# Designing a nanobody against bacterial chorismate mutase

A tryptophan on one helix of bacterial chorismate mutase stands out in this binding site, with the starting nanobody's loops and framework gathered around its ring. The structures and binding outcomes described here all come from computational prediction, not measurement.

Target sequence: MKPEDCQDMGDVRTEIDRLDAALIDLLAERWGYVDRAWQLKANPAEATVPWRIQEVIDKVRTRAETEGLPPSLAEALWRQIIGWGIQYEEEKLRQK

Starting nanobody: EVQLLESGGGEVQPGGSLRLSCAASGFTVSSYPMSWYRQAPGKQREWVSTILSSGKIYYAESVKGRFTISRDNAKNTLYLQMSSLRAEDTAVYYCAKFEYDENSLSDYFDKVYWGQGTLVTVKP

Computed backbone of the complex, before any changes:
């Protein structure tokens, strides 16, 4: 059901619940590759690339604008995703 | 074959200066992001500075104002001019080349190339 076709909050809740479940599934799948990535890295420094993060955020904001998502929301989400991935990979590579 | 060879390390007194060089072969230095990293004894390798193909430059906060990254395209060489050196700057310094899709929405790389390193010792 498209947003403009929702007739009540029950319709809206149903679609948001579907999307929230799909978001968790995608994040879990993505996390599997994050977990694989540290295993393939030769040097812990490869997990921390602050100069690259800003380039990624710029791209994410541009993509969000095109898709109609607030760029600041997309940036906030991507900084969390990147931050968790970096912390996890640094910890794993330190123990490696 | 990509090769990176650092040089210019040595011993220096606090407040002193050194210039590090990274001679590159197998690729054009100006066509890729080029970085300096360093690794102090017992610590993880940490990022120092990067110059992008566009010429845009980034520094780690701990070296901003004291270190200058540059390149000489005719010599295919990356430089790090270090000044106001401190004991905490003692480390092996590495040159790095990063390969990635600049349009990617992630911070993952396809390949990273590292030099063998050059030792900088700032005496107490």
């Amino acid at each position: 059901m498209k947003p403009e076709d929702c007739q009540d909050m029950g319709d809206v809740r149903t679609e948001i619940d579907r999307l929230d479940a799909a978001l968790i599934d995608l994040l879990a799948e993505r996390w599997g590759y994050v977990d694989r990535a540290w295993q393939l890295k030769a040097n812990p420094a490869e997990a921390t690339v602050p100069w690259r993060i800003q380039e990624v955020i710029d791209k994410v904001r541009t993509r969000a604008e095109t898709e109609g998502l607030p760029p600041s929301l997309a940036e906030a989400l991507w900084r969390q995703i990147i931050g968790w991935g970096i912390q996890y990979e640094e910890e794993k590579l330190r123990q490696k | 074959e990509v090769q990176l060879l650092e040089s210019g390390g040595g011993e220096v007194q606090p407040g002193g200066s050194l210039r590090l060089s990274c001679a590159a072969s197998g690729f054009t230095v100006s066509s890729y992001p080029m970085s300096w990293y360093r690794q102090a004894p017992g610590k993880q390798r940490e990022w120092v500075s990067t110059i992008l193909s566009s010429g845009k430059i980034y520094y780690a906060e701990s070296v901003k104002g004291r270190f200058t990254i540059s390149r000489d395209n005719a010599k295919n060489t990356l430089y790090l001019q270090m000044s106001s050196l401190r004991a905490e700057d003692t480390a092996v310094y590495y040159c790095a080349k990063f390969e990635y899709d600049e349009n990617s929405l992630s911070d993952y790389f396809d390949k990273v190339y590292w030099g063998q390193g050059t030792l900088v010792t700032v005496k107490p």

That tryptophan is target W51. Numbering is sequential along each chain and follows no antibody scheme. Each step edits the parent sequence, the best design so far, and is judged against it.

## CDR3 and the surroundings of target W51

Step 1. What happens with L to Y at position 52, D to E at position 107 and Y to W at position 108?

Result: Predicted binding is reduced. In CDR2, binder Y52 adds hydrogen bonds to target E55 and the W51 backbone, while in CDR3, E107 gains a salt bridge to target R30. However, position 108 gives up target A37 and E89 for Y33, and binder L105 loses its backbone hydrogen bond to target W78. No single edit can be blamed.

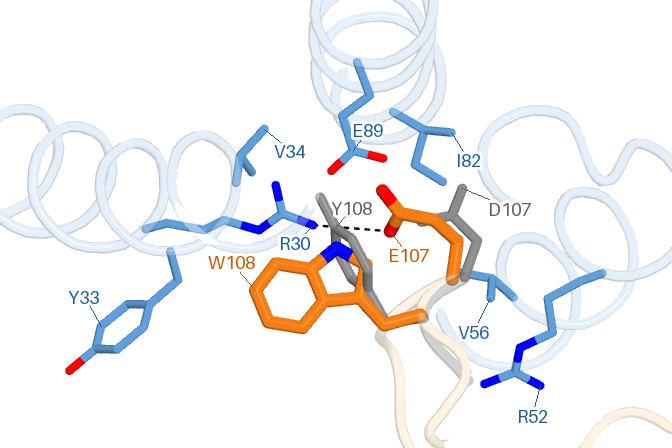
Y to W at position 108 and D to E at position 107 near target R30, Y33 and E89, with old side chains gray, new ones orange and target residues blue. Throughout, dashed lines are the polar contacts of just the one model drawn; only those that persist from model to model count as bonds in the text.

Step 2. What does Y to F at position 108 do?

Result: Predicted affinity increases, and this variant becomes the parent sequence. The ring still rests against target V34 and A37 but no longer contacts E89. The tyrosine hydroxyl may have been awkwardly placed despite its hydrogen bond to that glutamate.

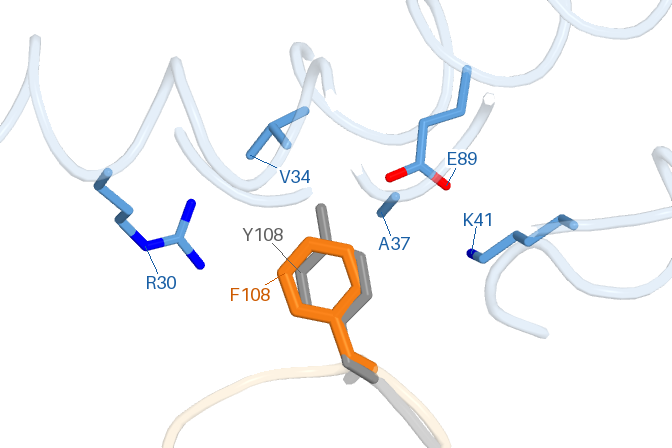
Y to F at position 108, beside target V34, A37 and E89.

Step 3. How does N to S at position 103 fare?

Result: Predicted affinity decreases. Binder N103 in CDR3 hydrogen-bonds to target K59, whereas serine only grazes it, perhaps because it is shorter. Binder F108 also loses touch with target A37.

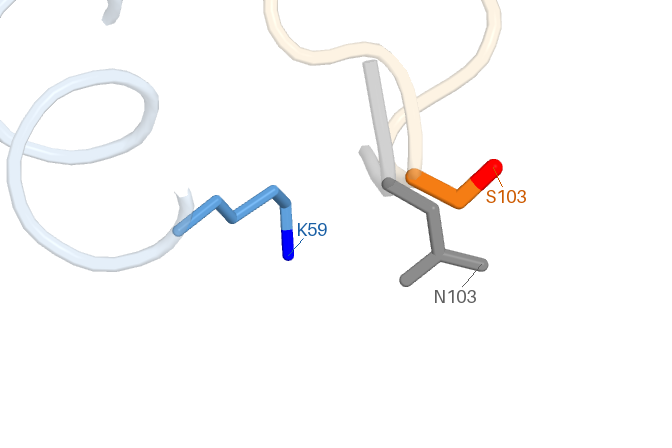
N to S at position 103, with target K59.

Step 4. What follows from P to T at position 33, T to L at position 50 and S to D at position 106?

Result: Predicted binding is greatly reduced. Binder T33 in CDR1 and D106 in CDR3 keep their predecessors' contacts, but L50 in CDR2 cannot make threonine's hydrogen bond to target W51. Framework W47 also leaves target P50, although binder D101 gains a backbone hydrogen bond to target R52. The losses may matter, but the edits are not separated.

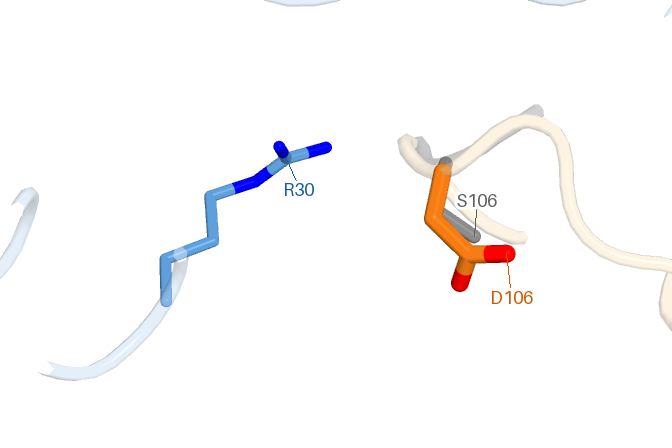
S to D at position 106, with target R30.

Step 5. What about T to D at position 50, L to N at position 52 and F to Q at position 108?

Result: Predicted binding is greatly improved, and all three edits enter the parent sequence. Binder D50 keeps the hydrogen bond to target W51, and binder N52 replaces leucine's packing with a hydrogen bond to target E55. Binder Q108 leaves target V34 and A37 to bond with K41 and E89, a pair that suits an amide able to both accept and donate hydrogen bonds. Packing around target W51 shifts from binder P33 and Y100 to S35 and Y37. This step alone cannot apportion the credit.

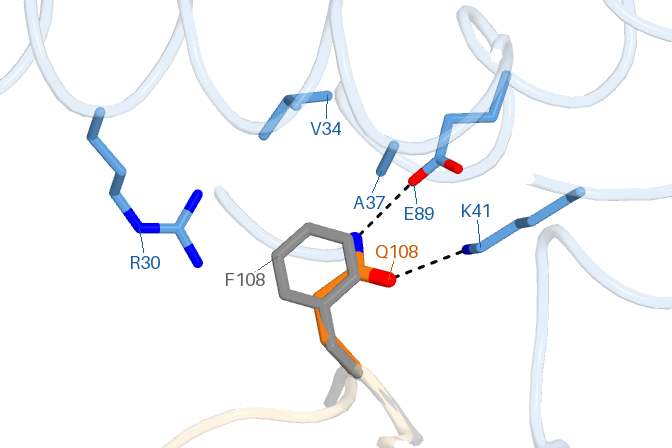
F to Q at position 108, among target V34, A37, K41 and E89.

## Charged side chains in CDR2 and CDR3

Step 6. What does D to E at position 107 do alone?

Result: Predicted affinity decreases. The longer side chain stays against target I82 and adds a salt bridge to target R30, and binder S106 gains a backbone hydrogen bond to target R52. These gains do not explain the decline.

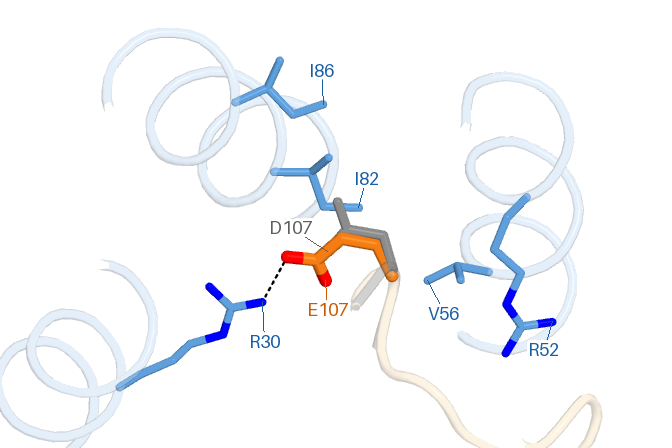
D to E at position 107, near target R30 and I82.

Step 7. How does the design respond to Q to D at position 108?

Result: Predicted binding is reduced. Aspartate forms a salt bridge with target K41 but brings a negative charge close to target E89, whereas neutral glutamine bonds to both. Repulsion is a plausible cause, and binder F98 also loses contact with target V49.

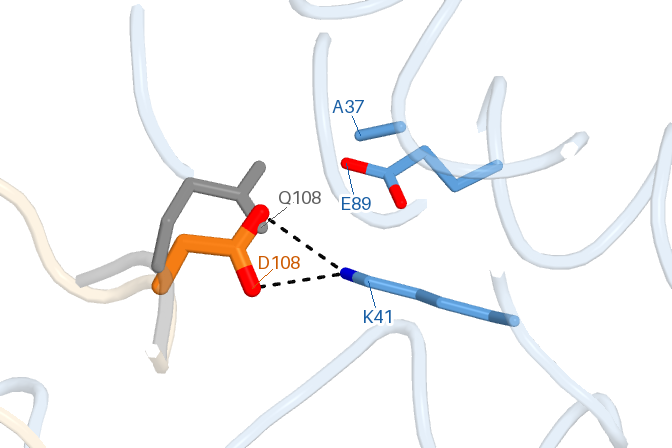
Q to D at position 108, with target A37, K41 and E89.

Step 8. What comes of D to R at position 50?

Result: Predicted affinity decreases. Arginine lies against target W51 without aspartate's hydrogen bond, and binder N52 and Y58 both lose their bonds to target E55. The long, positive side chain probably disturbs its CDR2 neighbours.

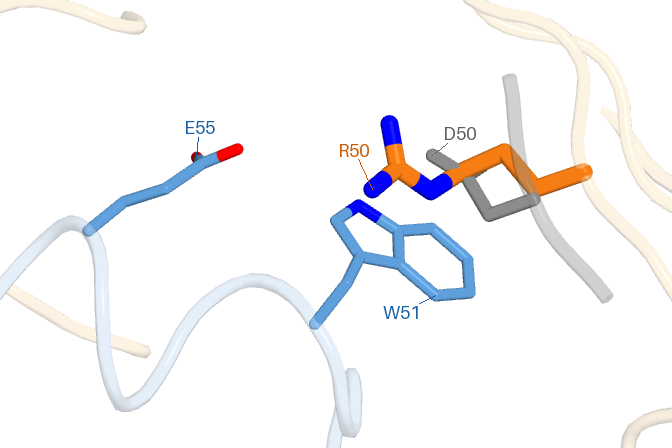
D to R at position 50, beside target W51 and E55.

Step 9. And D to T at position 50?

Result: Predicted binding is essentially unchanged, and the parent sequence keeps D50. Threonine touches target W51 but here makes no hydrogen bond to it. Neither that bond nor the negative charge seems essential, so the gain in step 5 probably owes more to the other edits.

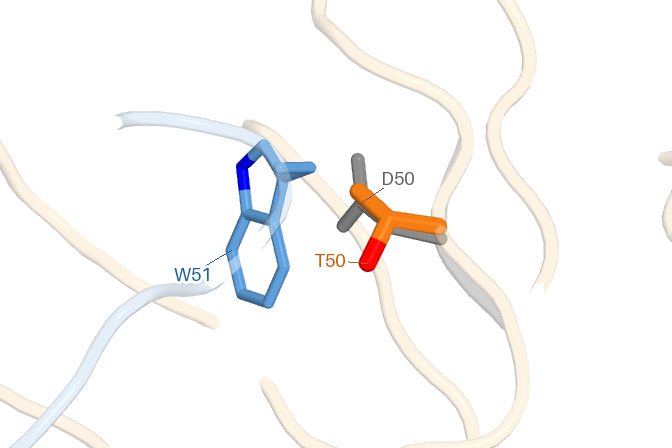
D to T at position 50, beside target W51.

Step 10. What is the effect of D to I at position 101?

Result: Predicted binding is reduced. Binder D101 makes a backbone hydrogen bond to target R52, while isoleucine has no lasting contact with the target. Binder S35, Y37 and W47 also part from target W51 as P33 and Y100 move in, suggesting that this side chain influences how CDR3 sits.

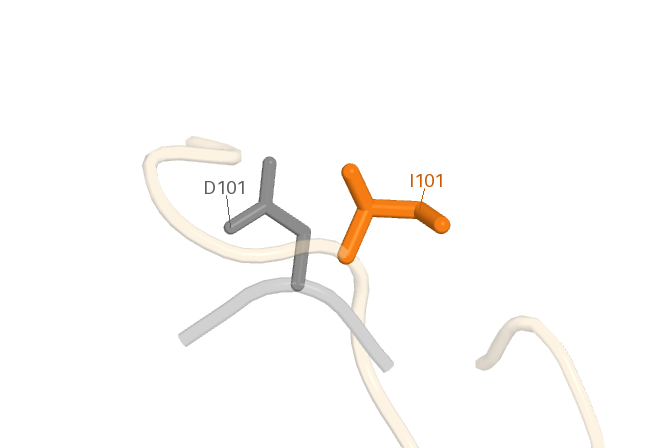
D to I at position 101, with no target residue near enough to draw.

Step 11. What happens with D to Y at position 107?

Result: Predicted affinity decreases sharply. Aspartate sits against target I82, but the tyrosine variant cannot be placed reliably on the target, so its contacts are unknown. The ring may be too bulky for this spot.

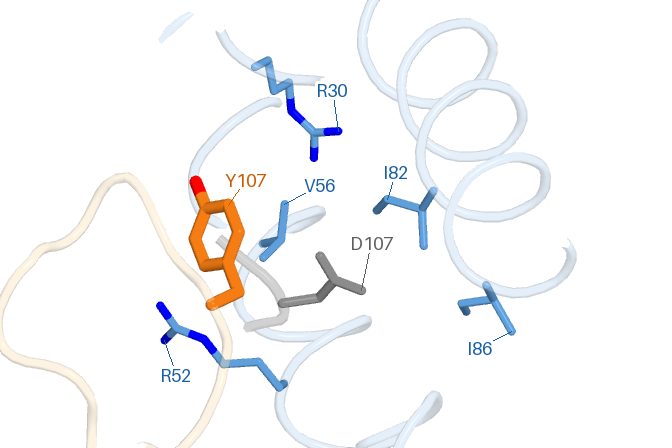
D to Y at position 107, with target R30, I82 and I86.

## Target W51 and E55, and the K41 and E89 pair

Step 12. How does Q to Y at position 108, the starting residue, fare?

Result: Predicted binding is greatly reduced. Tyrosine regains target V34 and A37 and still bonds to E89, but the bond to K41 is gone. Packing on target W51 also reverts from binder S35 and Y37 to P33 and Y100. This single edit shows that glutamine matters in the parent sequence, probably by engaging both charged partners.

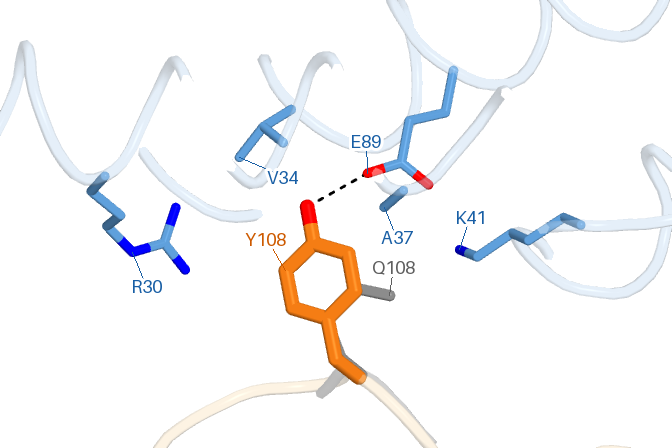
Q to Y at position 108, among target V34, A37, K41 and E89.

Step 13. What follows from D to N at position 50, N to Y at position 52 and N to W at position 103?

Result: Predicted affinity decreases. Position 50 loses its hydrogen bond to target W51. Binder Y52 bonds to the backbone of that tryptophan and leans on target E55 instead of bonding to it. Binder W103, like asparagine in the parent sequence, hardly reaches target K59. Each edit's share is unresolved.

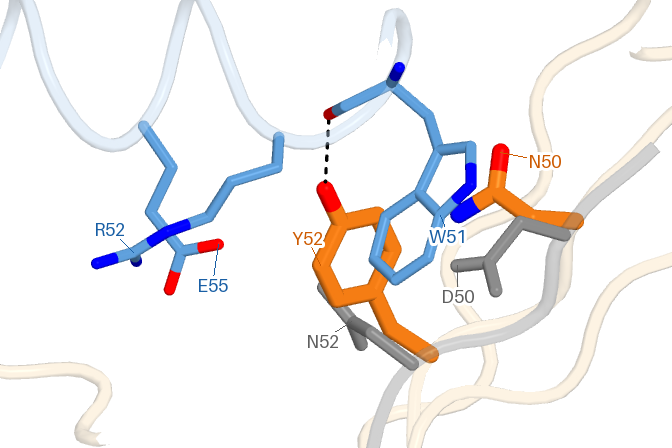
N to Y at position 52 and D to N at position 50, near target W51, R52 and E55.

Step 14. What about S to E at position 35, Y to V at position 100 and D to R at position 107?

Result: Predicted binding is greatly reduced, and no dependable model of the complex emerges. In the parent sequence, S35 and Y100 contact target W51, and D107 meets target I82. A charge beside the tryptophan, a lost aromatic ring or a positive charge near target R30 could each contribute.

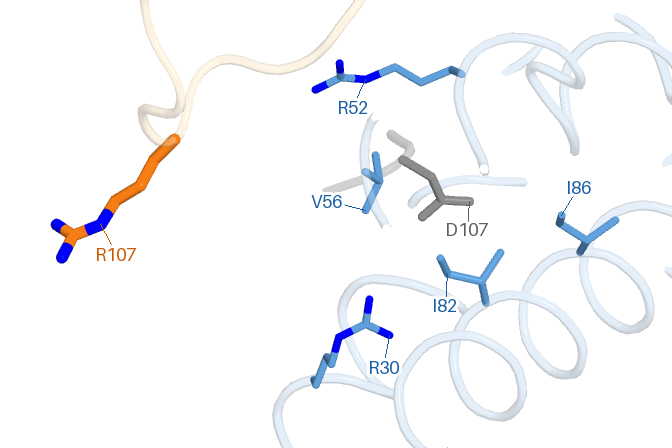
D to R at position 107, with the variant laid onto the parent sequence's pose near target R30, R52 and I82.

Step 15. What comes of D to T at position 50, F to Y at position 98 and Q to F at position 108?

Result: Predicted affinity decreases steeply. Binder T50 keeps the contacts with target W51, and binder Y98 in CDR3 retains target W51 but loses V49. Binder F108 trades the bonds to target K41 and E89 for nonpolar contact with V34 and A37. Since threonine alone is neutral in step 9, suspicion falls on the other two edits.

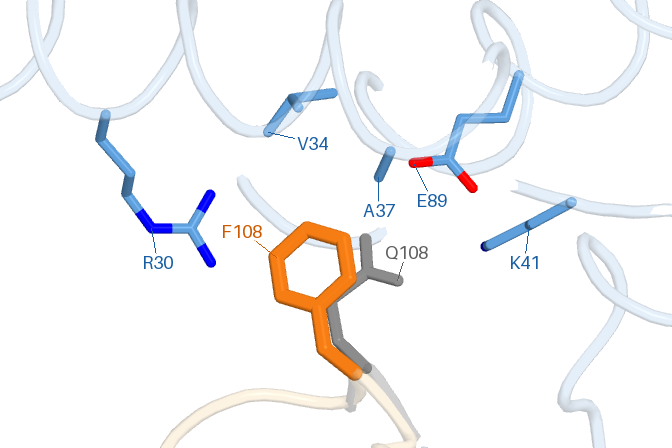
Q to F at position 108, among target V34, A37, K41 and E89.

## The loops along the helix carrying target R52 and K59

Step 16. What happens with E to D at position 102, S to E at position 106 and F to W at position 109?

Result: Predicted binding is greatly reduced. In the parent sequence, E102 makes backbone hydrogen bonds to target R52 and K59, S106 skims target R52 and V56, and F109 nestles among target K41, E46 and V49. The variant's placement is too uncertain to show which of these CDR3 edits is responsible.

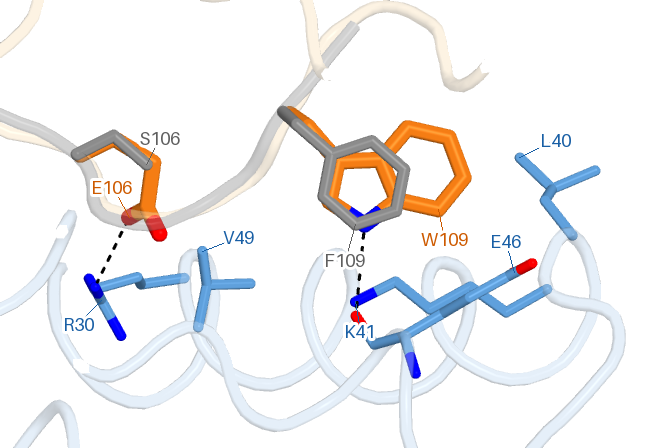
F to W at position 109 and S to E at position 106, with target R30, K41, E46 and V49.

Step 17. How do D to L at position 50, N to R at position 52 and N to L at position 103 fare together?

Result: Predicted affinity decreases sharply. The binder's new arginine forms a salt bridge with target E55, but binder L50 cannot hydrogen-bond to target W51, which also loses binder S35 and Y37. Position 103 remains at the fringe of target K59. The contacts do not single out a cause.

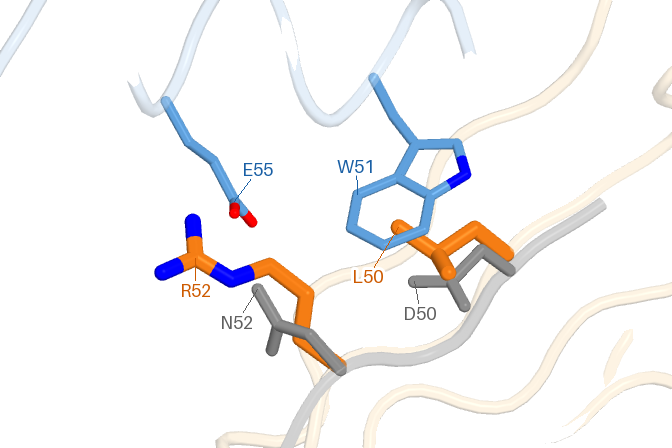
N to R at position 52 and D to L at position 50, beside target W51 and E55.

Step 18. What does D to F at position 107 do?

Result: Predicted binding is greatly reduced. The ring reaches target T48 and I86 as well as I82, but binder S35 and Y37 leave target W51, and binder Y58 loses its bond to target E55. Making room for a larger residue may shift the whole interface, consistent with the glutamate and tyrosine outcomes here.

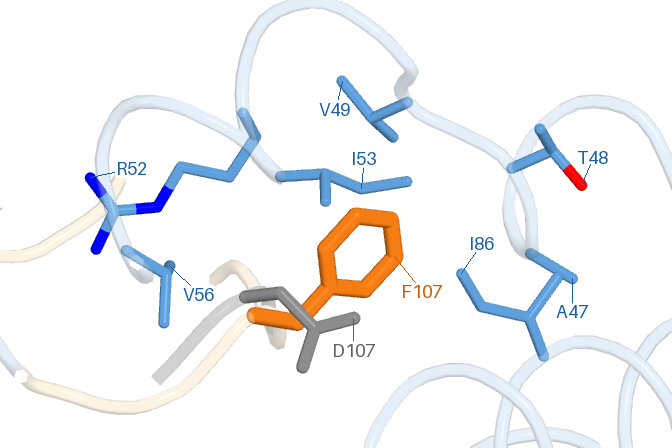
D to F at position 107, near target T48, R52 and I86.

Step 19. What is the effect of N to V at position 103?

Result: Predicted affinity decreases. Both residues make only glancing contact with target K59, so the contacts offer no explanation. As serine also does worse, asparagine may suit the shape of this loop.

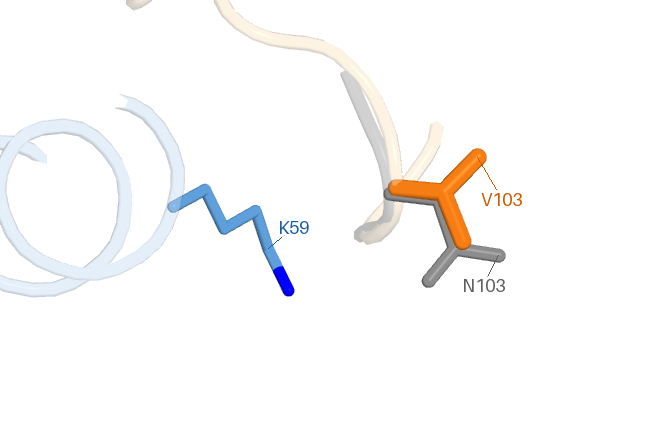
N to V at position 103, with target K59.

## The whole interface

The best design overall comes from step 5. Relative to the start, it carries T to D at position 50, L to N at position 52 and Y to Q at position 108. Its predicted binding is greatly improved, and its interface is modelled with confidence.

Final sequence: EVQLLESGGGEVQPGGSLRLSCAASGFTVSSYPMSWYRQAPGKQREWVSDINSSGKIYYAESVKGRFTISRDNAKNTLYLQMSSLRAEDTAVYYCAKFEYDENSLSDQFDKVYWGQGTLVTVKP

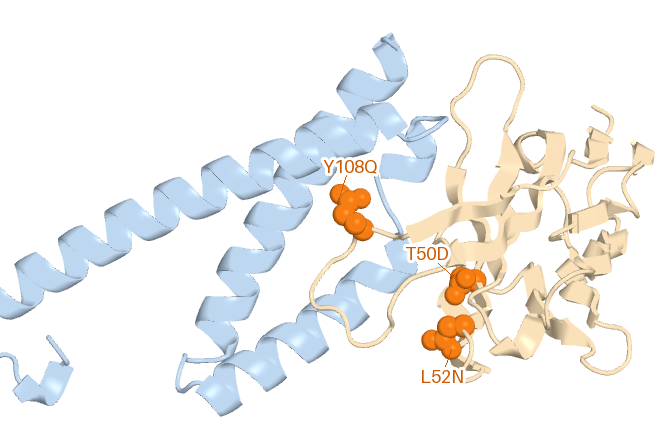
The final complex, with the target pale blue, the binder pale orange and side chains that differ from the start as orange spheres.

The predictions favor a largely aromatic cradle for target W51, built from binder S35, Y37, W47, Y58, F98 and Y100. Beside it, position 50 does about equally well with aspartate or threonine and worse with arginine. Binder N52 offers a hydrogen bond to target E55, though its contribution is never isolated.

In CDR3, the clearest preference is glutamine at position 108, a neutral amide that bridges target K41 and E89. The predictions also favor a short aspartate at position 107 against target I82, asparagine at position 103, and aspartate at position 101, in the stretch that holds target R52 through backbone hydrogen bonds.

They disfavor larger residues at position 107, and aromatic rings or aspartate in place of binder Q108. Every variant that adds a salt bridge fares worse than its parent sequence, so the favored design relies on compact polar side chains that fit without disturbing the contacts around target W51.